User: A phenylalanine sits exposed on a strand of bacterial large ribosomal subunit protein uL18, where a nanobody is modelled to dock. What do mutations in the nanobody do?

Target: MNLSRNKARKVKQKRLRAKSELSRAASKPRLSVFKSHANFYAQLIDDQKRVTLASVSSLKSGKYGGNVAAAKELGLLMGQKILDLKLETVAFDRNGYLYHGRVKAFADAVREKGVKF

Starting nanobody: QVQLVESGGGLVQAGGSLRLSCAASGSIFIIEMAGWYRQAPGKQREVVATSDRYGNTDYADSVKGRFTISRDNDKNTVDLQMNNLKPEDTADYYCRALIYDRSGRRLDYWGQGTQVTVSS

In silico complex, binder last:
């Protein structure tokens, strides 16, 4: 019985942190990435208005999206779209992907345009 | 634990239609990103269509105008309406979803697949 109370407290703390993170993520536009072996996607999402403000993808460009060069190209394009929307700061959401490879190349290219995160 | 289950596959004549459905079950807060993929015998798995949390979609060029991805966030389903089917659409079709569960984790899930065969 005493063992289950400690586990219940840890589970409650985890749930409270998850709720807090969702609330913070809704405070400014979220730059979200999604990838597969051959494709890379990114969306700029406004969770308050529940809309997608901008998107880029290797499917829309018609190019192979499985390499770093493609991710960089998409990052430069997304960075420009963010500037065109008169936005300076976004929240980067890597959706659990490691911050390297295509994800890092995309993020670095967005930052090259002057977008802060 | 979250699971994805596909249904709606089968045999259809060229020019026909099928509707694939992907049902996500478990402790789901929201499907952040969903997609349908396909793999023909001897070929690599390829993306067919994707939909983000708020319904922004992308399609492979080979299916634009013929296929429609849609989602129902109340039922946690992601459907693929396939019209004007061609023999080259023959493949195993897989649902994929990036899901934010109610415990605060975001994990990437795949279904087991459903076979679509388009006869000429």
């Amino acid at each position: 019985m005493n063992l289950s109370r400690n586990k219940a407290r840890k589970v409650k703390q985890k749930r409270l942190r998850a709720k807090s993170e969702l609330s913070r993520a809704a405070s400014k536009p979220r730059l979200s990435v999604f990838k597969s072996h051959a494709n890379f996607y990114a969306q700029l999402i406004d969770d308050q208005k529940r809309v997608t403000l901008a998107s880029v993808s290797s499917l829309k460009s018609g190019k192979y999206g499985g390499n770093v060069a493609a991710a960089k190209e998409l990052g430069l394009l997304m960075g420009q779209k963010i500037l065109d929307l008169k936005l300076e700061t976004v929240a980067f959401d890597r959706n659990g992907y490691l911050y390297h490879g295509r994800v890092k190349a995309f993020a670095d290219a967005v930052r090259e345009k002057g977008v802060k995160f | 634990q979250v699971q994805l289950v596909e249904s709606g596959g089968g045999l259809v004549q060229a020019g026909g239609s099928l509707r694939l459905s992907c049902a996500a079950s478990g402790s789901i807060f929201i499907i952040e990103m969903a997609g349908w993929y396909r793999q023909a015998p001897g070929k690599q798995r390829e993306v067919v269509a994707t939909s983000d949390r708020y319904g922004n979609t992308d399609y492979a060029d080979s299916v634009k105008g013929r296929f429609t991805i849609s989602r129902d966030n109340d039922k946690n389903t992601v459907d693929l309406q396939m019209n004007n089917l061609k023999p080259e659409d023959t493949a195993d079709y897989y649902c994929r979803a990036l899901i934010y569960d109610r415990s605060g984790r975001r994990l990437d899930y795949w279904g087991q697949g459903t076979q679509v065969t388009v006869s000429s």

Model: Every structure and effect here is computed, by comparing predicted interfaces, and none is measured. Numbering is sequential along each chain, with no antibody scheme. Each variant is compared with the reference, the best design so far.

User: What does Arg106Phe do in the binder's CDR3?

Model: Arg106 forms a salt bridge with target Asp93 and a hydrogen bond with Asn95, near the like-charged Arg30. The variant is predicted to bind far more weakly. It has no reliable placement, probably because phenylalanine can supply neither polar interaction.

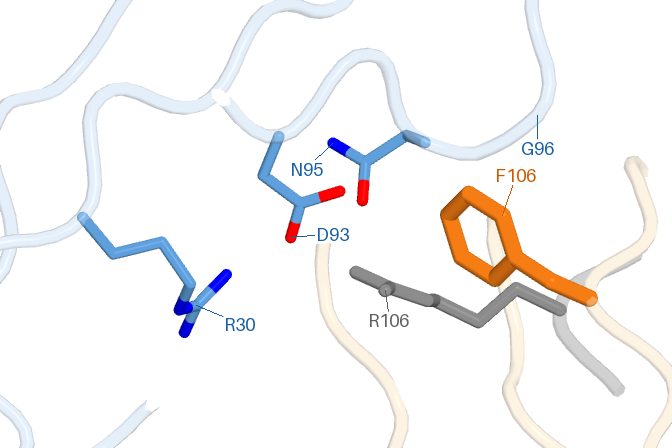
Arg106Phe near target Arg30, Asp93 and Asn95, with the old side chain gray, the new one orange and target residues blue. Throughout, dashed lines are the polar contacts of just the one model drawn; the text follows the consensus of the predictions, so the two can differ.

User: And Arg53Phe, in CDR2?

Model: Arg53 pairs with target Asp47, while also lying near Arg30. The mutation is computed to be highly unfavorable, leaving the docking uncertain. Losing the salt bridge seems to outweigh any relief from repulsion.

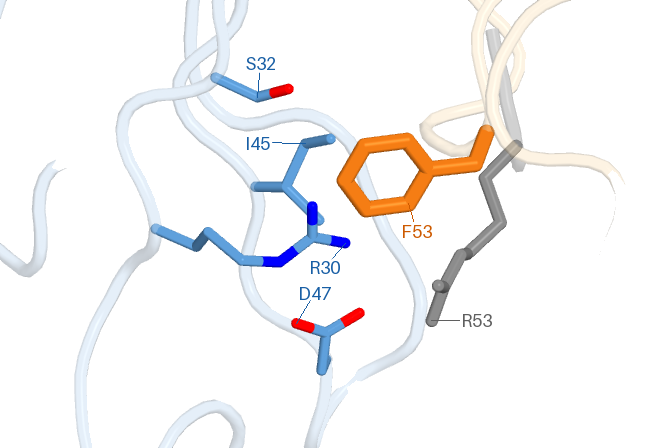
Arg53Phe with target Arg30, Ile45 and Asp47.

User: What about Asn56Thr in the same loop?

Model: Asn56 rests against target Thr52 and hydrogen-bonds to Ser55. This variant is a much poorer predicted binder, with no dependable binding mode. The shorter, branched threonine may not reach Ser55.

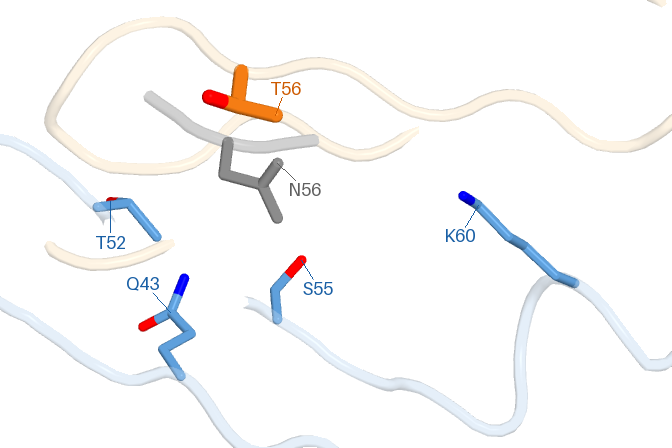
Asn56Thr with target Thr52 and Ser55.

User: How does Met33Val fare in CDR1?

Model: Met33 lies against the target's aromatic pair, Phe34 and Tyr41. Valine is predicted to impair binding greatly, and the complex is unresolved. Spanning both rings probably takes methionine's length and flexibility.

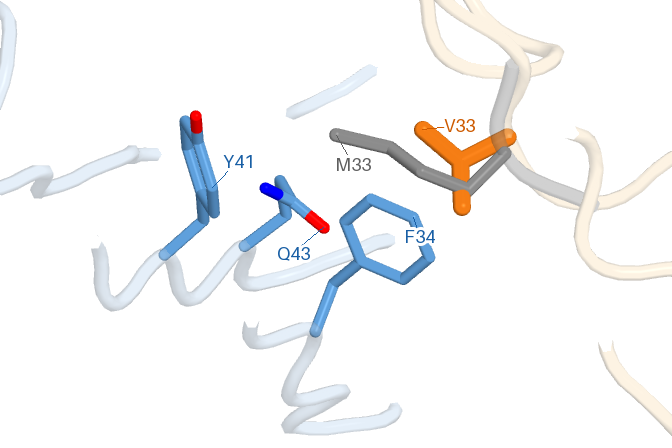
Met33Val with target Phe34, Tyr41 and Gln43.

User: And Tyr54Phe, in CDR2?

Model: Tyr54 nestles against target Ile45, Asp47, Arg50 and Val51, and hydrogen-bonds to Asp47. The variant badly underperforms in silico and cannot be placed with confidence. Only the hydroxyl is removed, which suggests that the hydrogen bond matters.

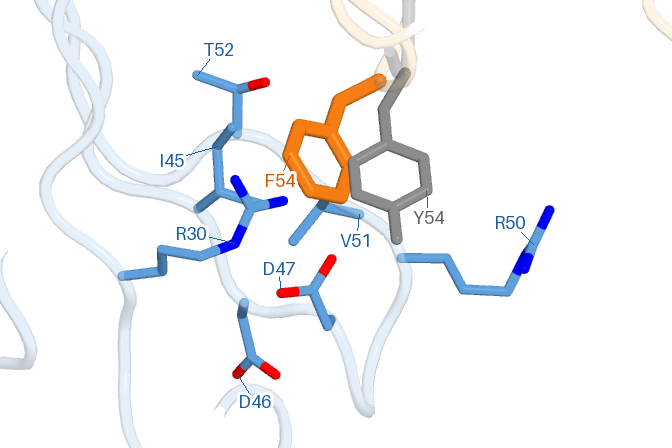
Tyr54Phe with target Ile45, Asp47, Arg50 and Val51.

User: What about Tyr54Lys?

Model: This replaces the same ring and its bond to target Asp47. Lysine is predicted to bind much more weakly, with no trustworthy arrangement. It could in principle pair with Asp47, but likely fills the space poorly and puts a positive charge beside Arg50.

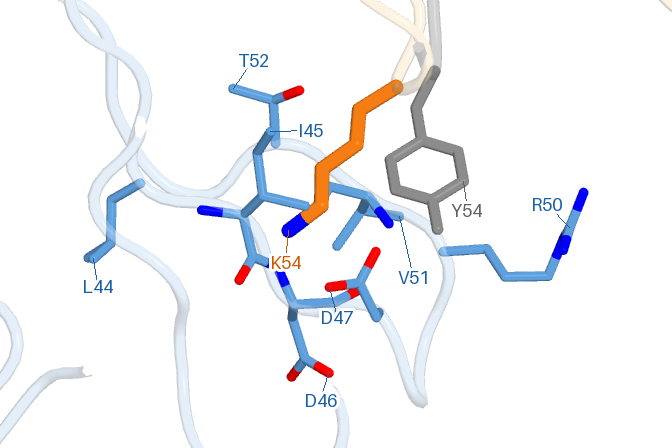
Tyr54Lys with target Ile45, Asp47, Arg50 and Val51.

User: What does Ser103Asp do in CDR3?

Model: Ser103 has no consistent contact with the target. The variant is a better predicted binder and becomes the reference. Aspartate makes no lasting contact either, so contacts do not explain the gain. Loop shape or long-range attraction to this basic target might contribute.

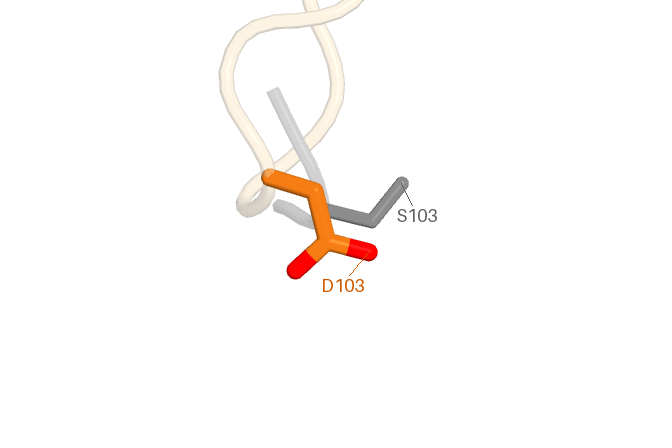
Ser103Asp, with no target residue close enough to draw.

User: How about Arg53Gln?

Model: The binder's arginine still forms its salt bridge with target Asp47, near Arg30. Glutamine is computed to be strongly unfavorable, and no convincing complex emerges. Polarity without charge is apparently insufficient.

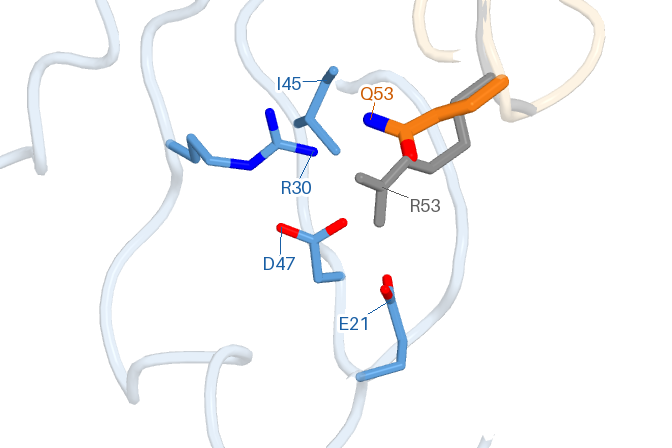
Arg53Gln with target Arg30, Ile45 and Asp47.

User: And Arg106Lys?

Model: In the reference, Arg106 pairs with target Asp93, touches and hydrogen-bonds to Asn95, and lies near Arg30. Lysine is predicted to improve binding, and joins Asp103 in the new reference. All those contacts persist, so they leave the gain unexplained. Unlike phenylalanine, lysine keeps the charge, and its smaller tip may fit more easily.

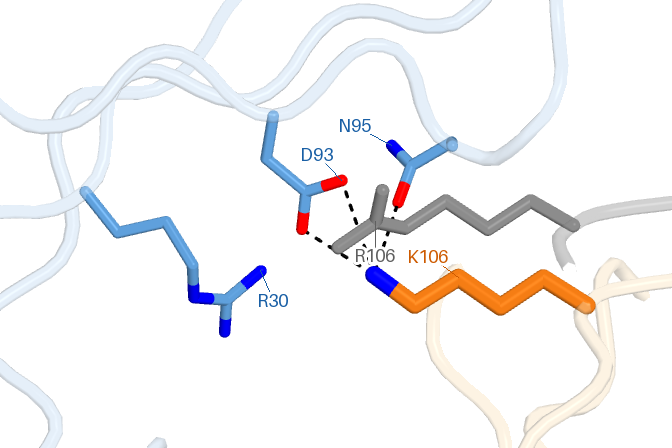
Arg106Lys with target Arg30, Asp93 and Asn95.

User: What happens with Asp101Ala in CDR3?

Model: Asp101 makes no persistent target contact. The variant is predicted to bind far more weakly. Alanine makes none either, but the nanobody shifts and its Lys106 no longer rests against target Asn95. The aspartate may help hold the loop in shape.

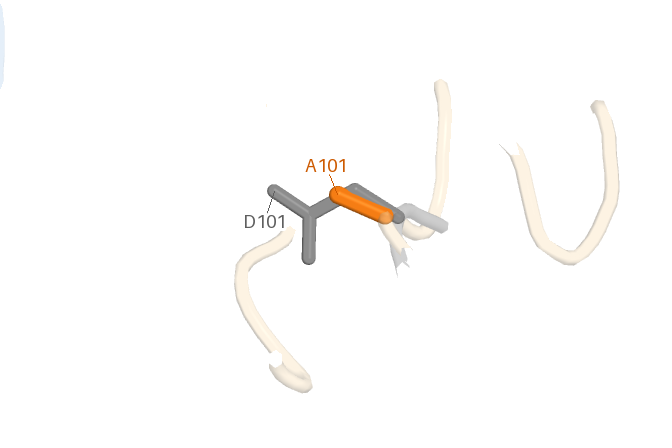
Asp101Ala, with no target residue within drawing range.

User: And Arg53Tyr?

Model: This too replaces the arginine that pairs with target Asp47. It underperforms severely in silico, with no well-defined docking. Phenylalanine, glutamine and tyrosine all lack the positive charge, the likeliest common cause.

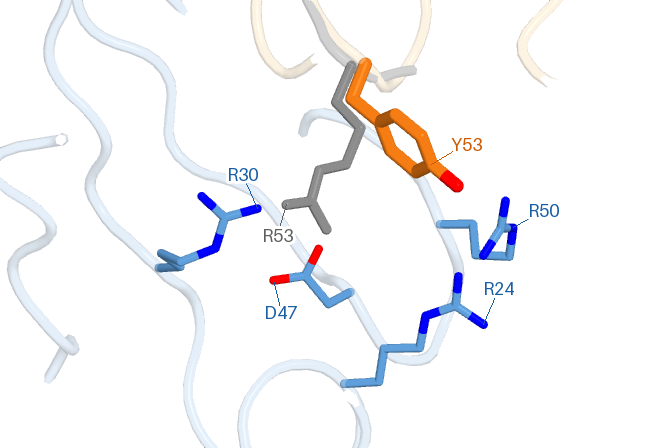
Arg53Tyr with target Arg30, Asp47 and Arg50.

User: What about Thr50Trp in CDR2?

Model: Thr50 sits against target Tyr41. The variant is a far poorer predicted binder. Tryptophan touches Gln43 as well as Tyr41, but its bulk may crowd a spot suited to a small side chain.

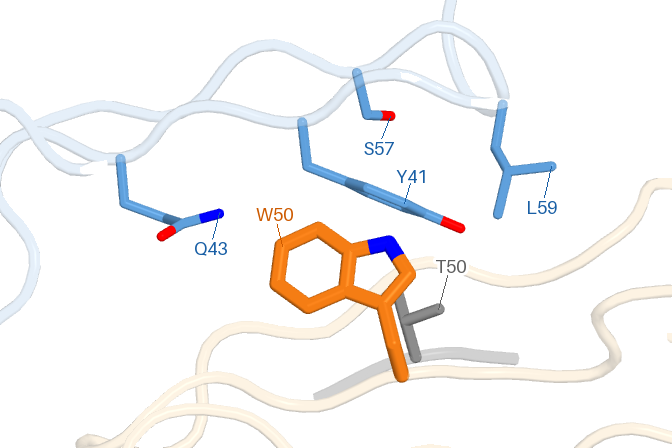
Thr50Trp with target Tyr41 and Gln43.

User: How does Leu98Ile fare in CDR3?

Model: Leu98 contacts target Phe34 and Asn95. The swap is predicted to impair binding sharply. Isoleucine keeps Phe34 but trades Asn95 for Tyr97, suggesting that the branch position matters even when size is unchanged.

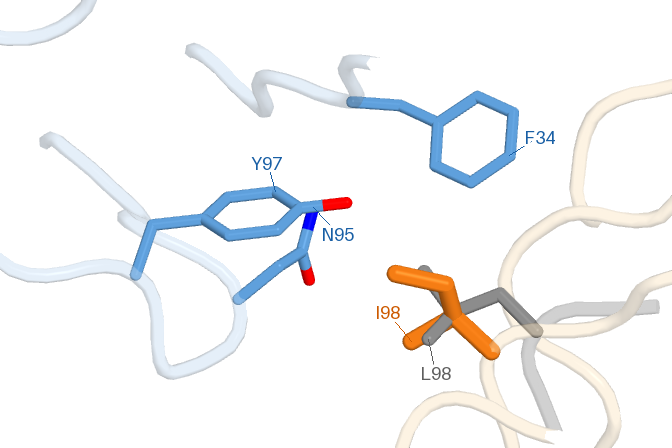
Leu98Ile with target Phe34, Asn95 and Tyr97.

User: And Leu98Lys?

Model: The same leucine, between target Phe34 and Asn95, gives way to a charged chain. This is computed to be very unfavorable, and the placement becomes unreliable. Lysine probably offers neither leucine's shape nor its nonpolar tip.

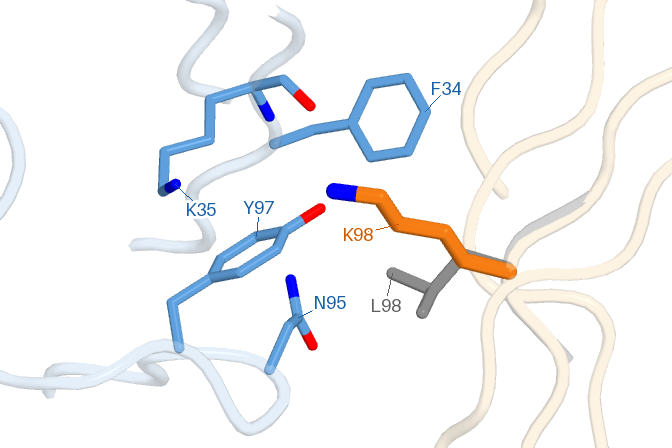
Leu98Lys with target Phe34, Lys35 and Asn95.

User: What does Arg96Ile do in that loop?

Model: Arg96 lies along target Phe34 and hydrogen-bonds to the backbone of Lys35. The variant is predicted to bind much more weakly. The nanobody docks differently, with isoleucine against Tyr41 and Leu59, perhaps because the backbone anchor is gone.

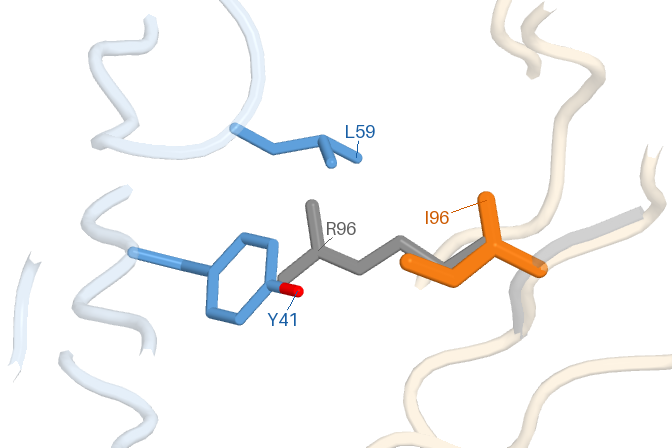
Arg96Ile with target Tyr41 and Leu59.

User: How about Arg96Gln?

Model: The contacts at stake are again target Phe34 and the Lys35 backbone. Glutamine heavily underperforms in silico. The binder shifts, and the new residue has no stable partner. Both replacements likely lack the reach to cover the ring and bond to the backbone.

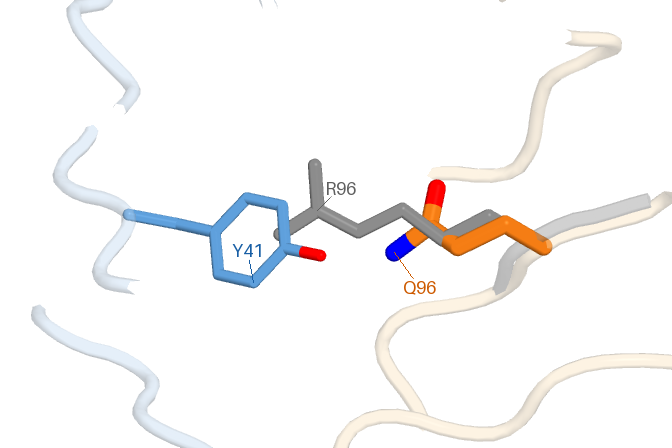
Arg96Gln with target Tyr41.

User: And Glu32Gln, in CDR1?

Model: Glu32 forms a salt bridge with target Arg30. The variant is a much poorer predicted binder, without a credible docked structure. Glutamine has nearly the same shape, so the lost charge is the likely cause, especially with the binder's Arg53 and Lys106 also near Arg30.

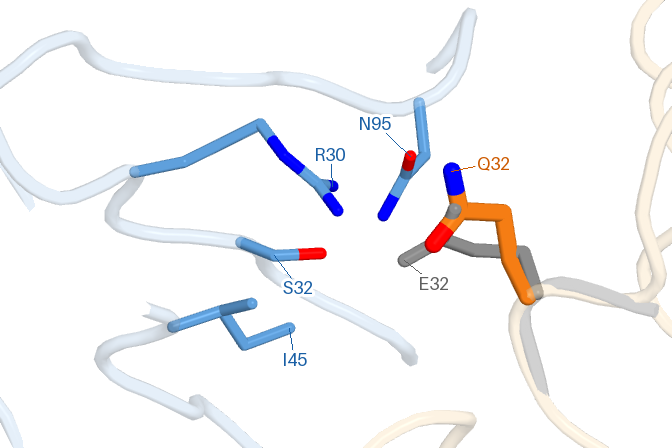
Glu32Gln with target Arg30, Ser32 and Asn95.

User: Which design is best overall?

Model: The Ser103Asp/Arg106Lys nanobody is predicted to bind far more tightly than the start, though its modelled interface is only moderately confident.

Final nanobody: QVQLVESGGGLVQAGGSLRLSCAASGSIFIIEMAGWYRQAPGKQREVVATSDRYGNTDYADSVKGRFTISRDNDKNTVDLQMNNLKPEDTADYYCRALIYDRDGRKLDYWGQGTQVTVSS

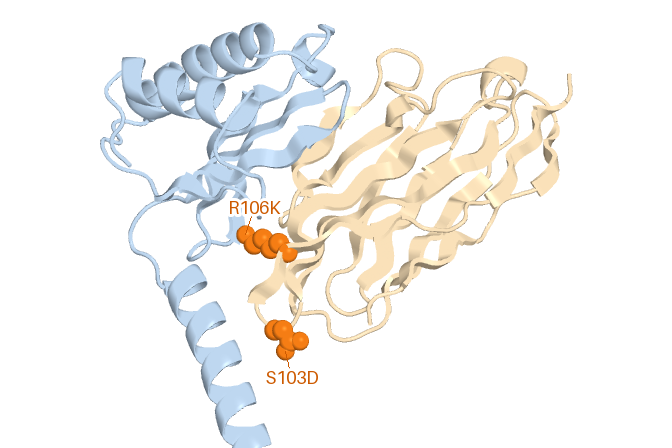
The final complex, with the target pale blue, the binder pale orange and the side chains that differ from the start as orange spheres.

User: What does this target want from a binder?

Model: The predictions favor matched charges: binder Glu32 against target Arg30, Arg53 against Asp47, and position 106, preferably lysine, against Asp93. They favor covering target Phe34 with Met33, Leu98 and the long Arg96, and meeting Tyr41 with Met33 and a small residue such as Thr50. Binder Tyr54 appears to need its hydroxyl as well as its ring, and Asn56 its reach to target Ser55. Aspartates at binder positions 101 and 103 are favored despite making no steady contact.

The predictions argue against neutralizing those salt bridges, adding bulk at position 50, or putting side chains that branch next to the backbone at 33, 56, 96 or 98.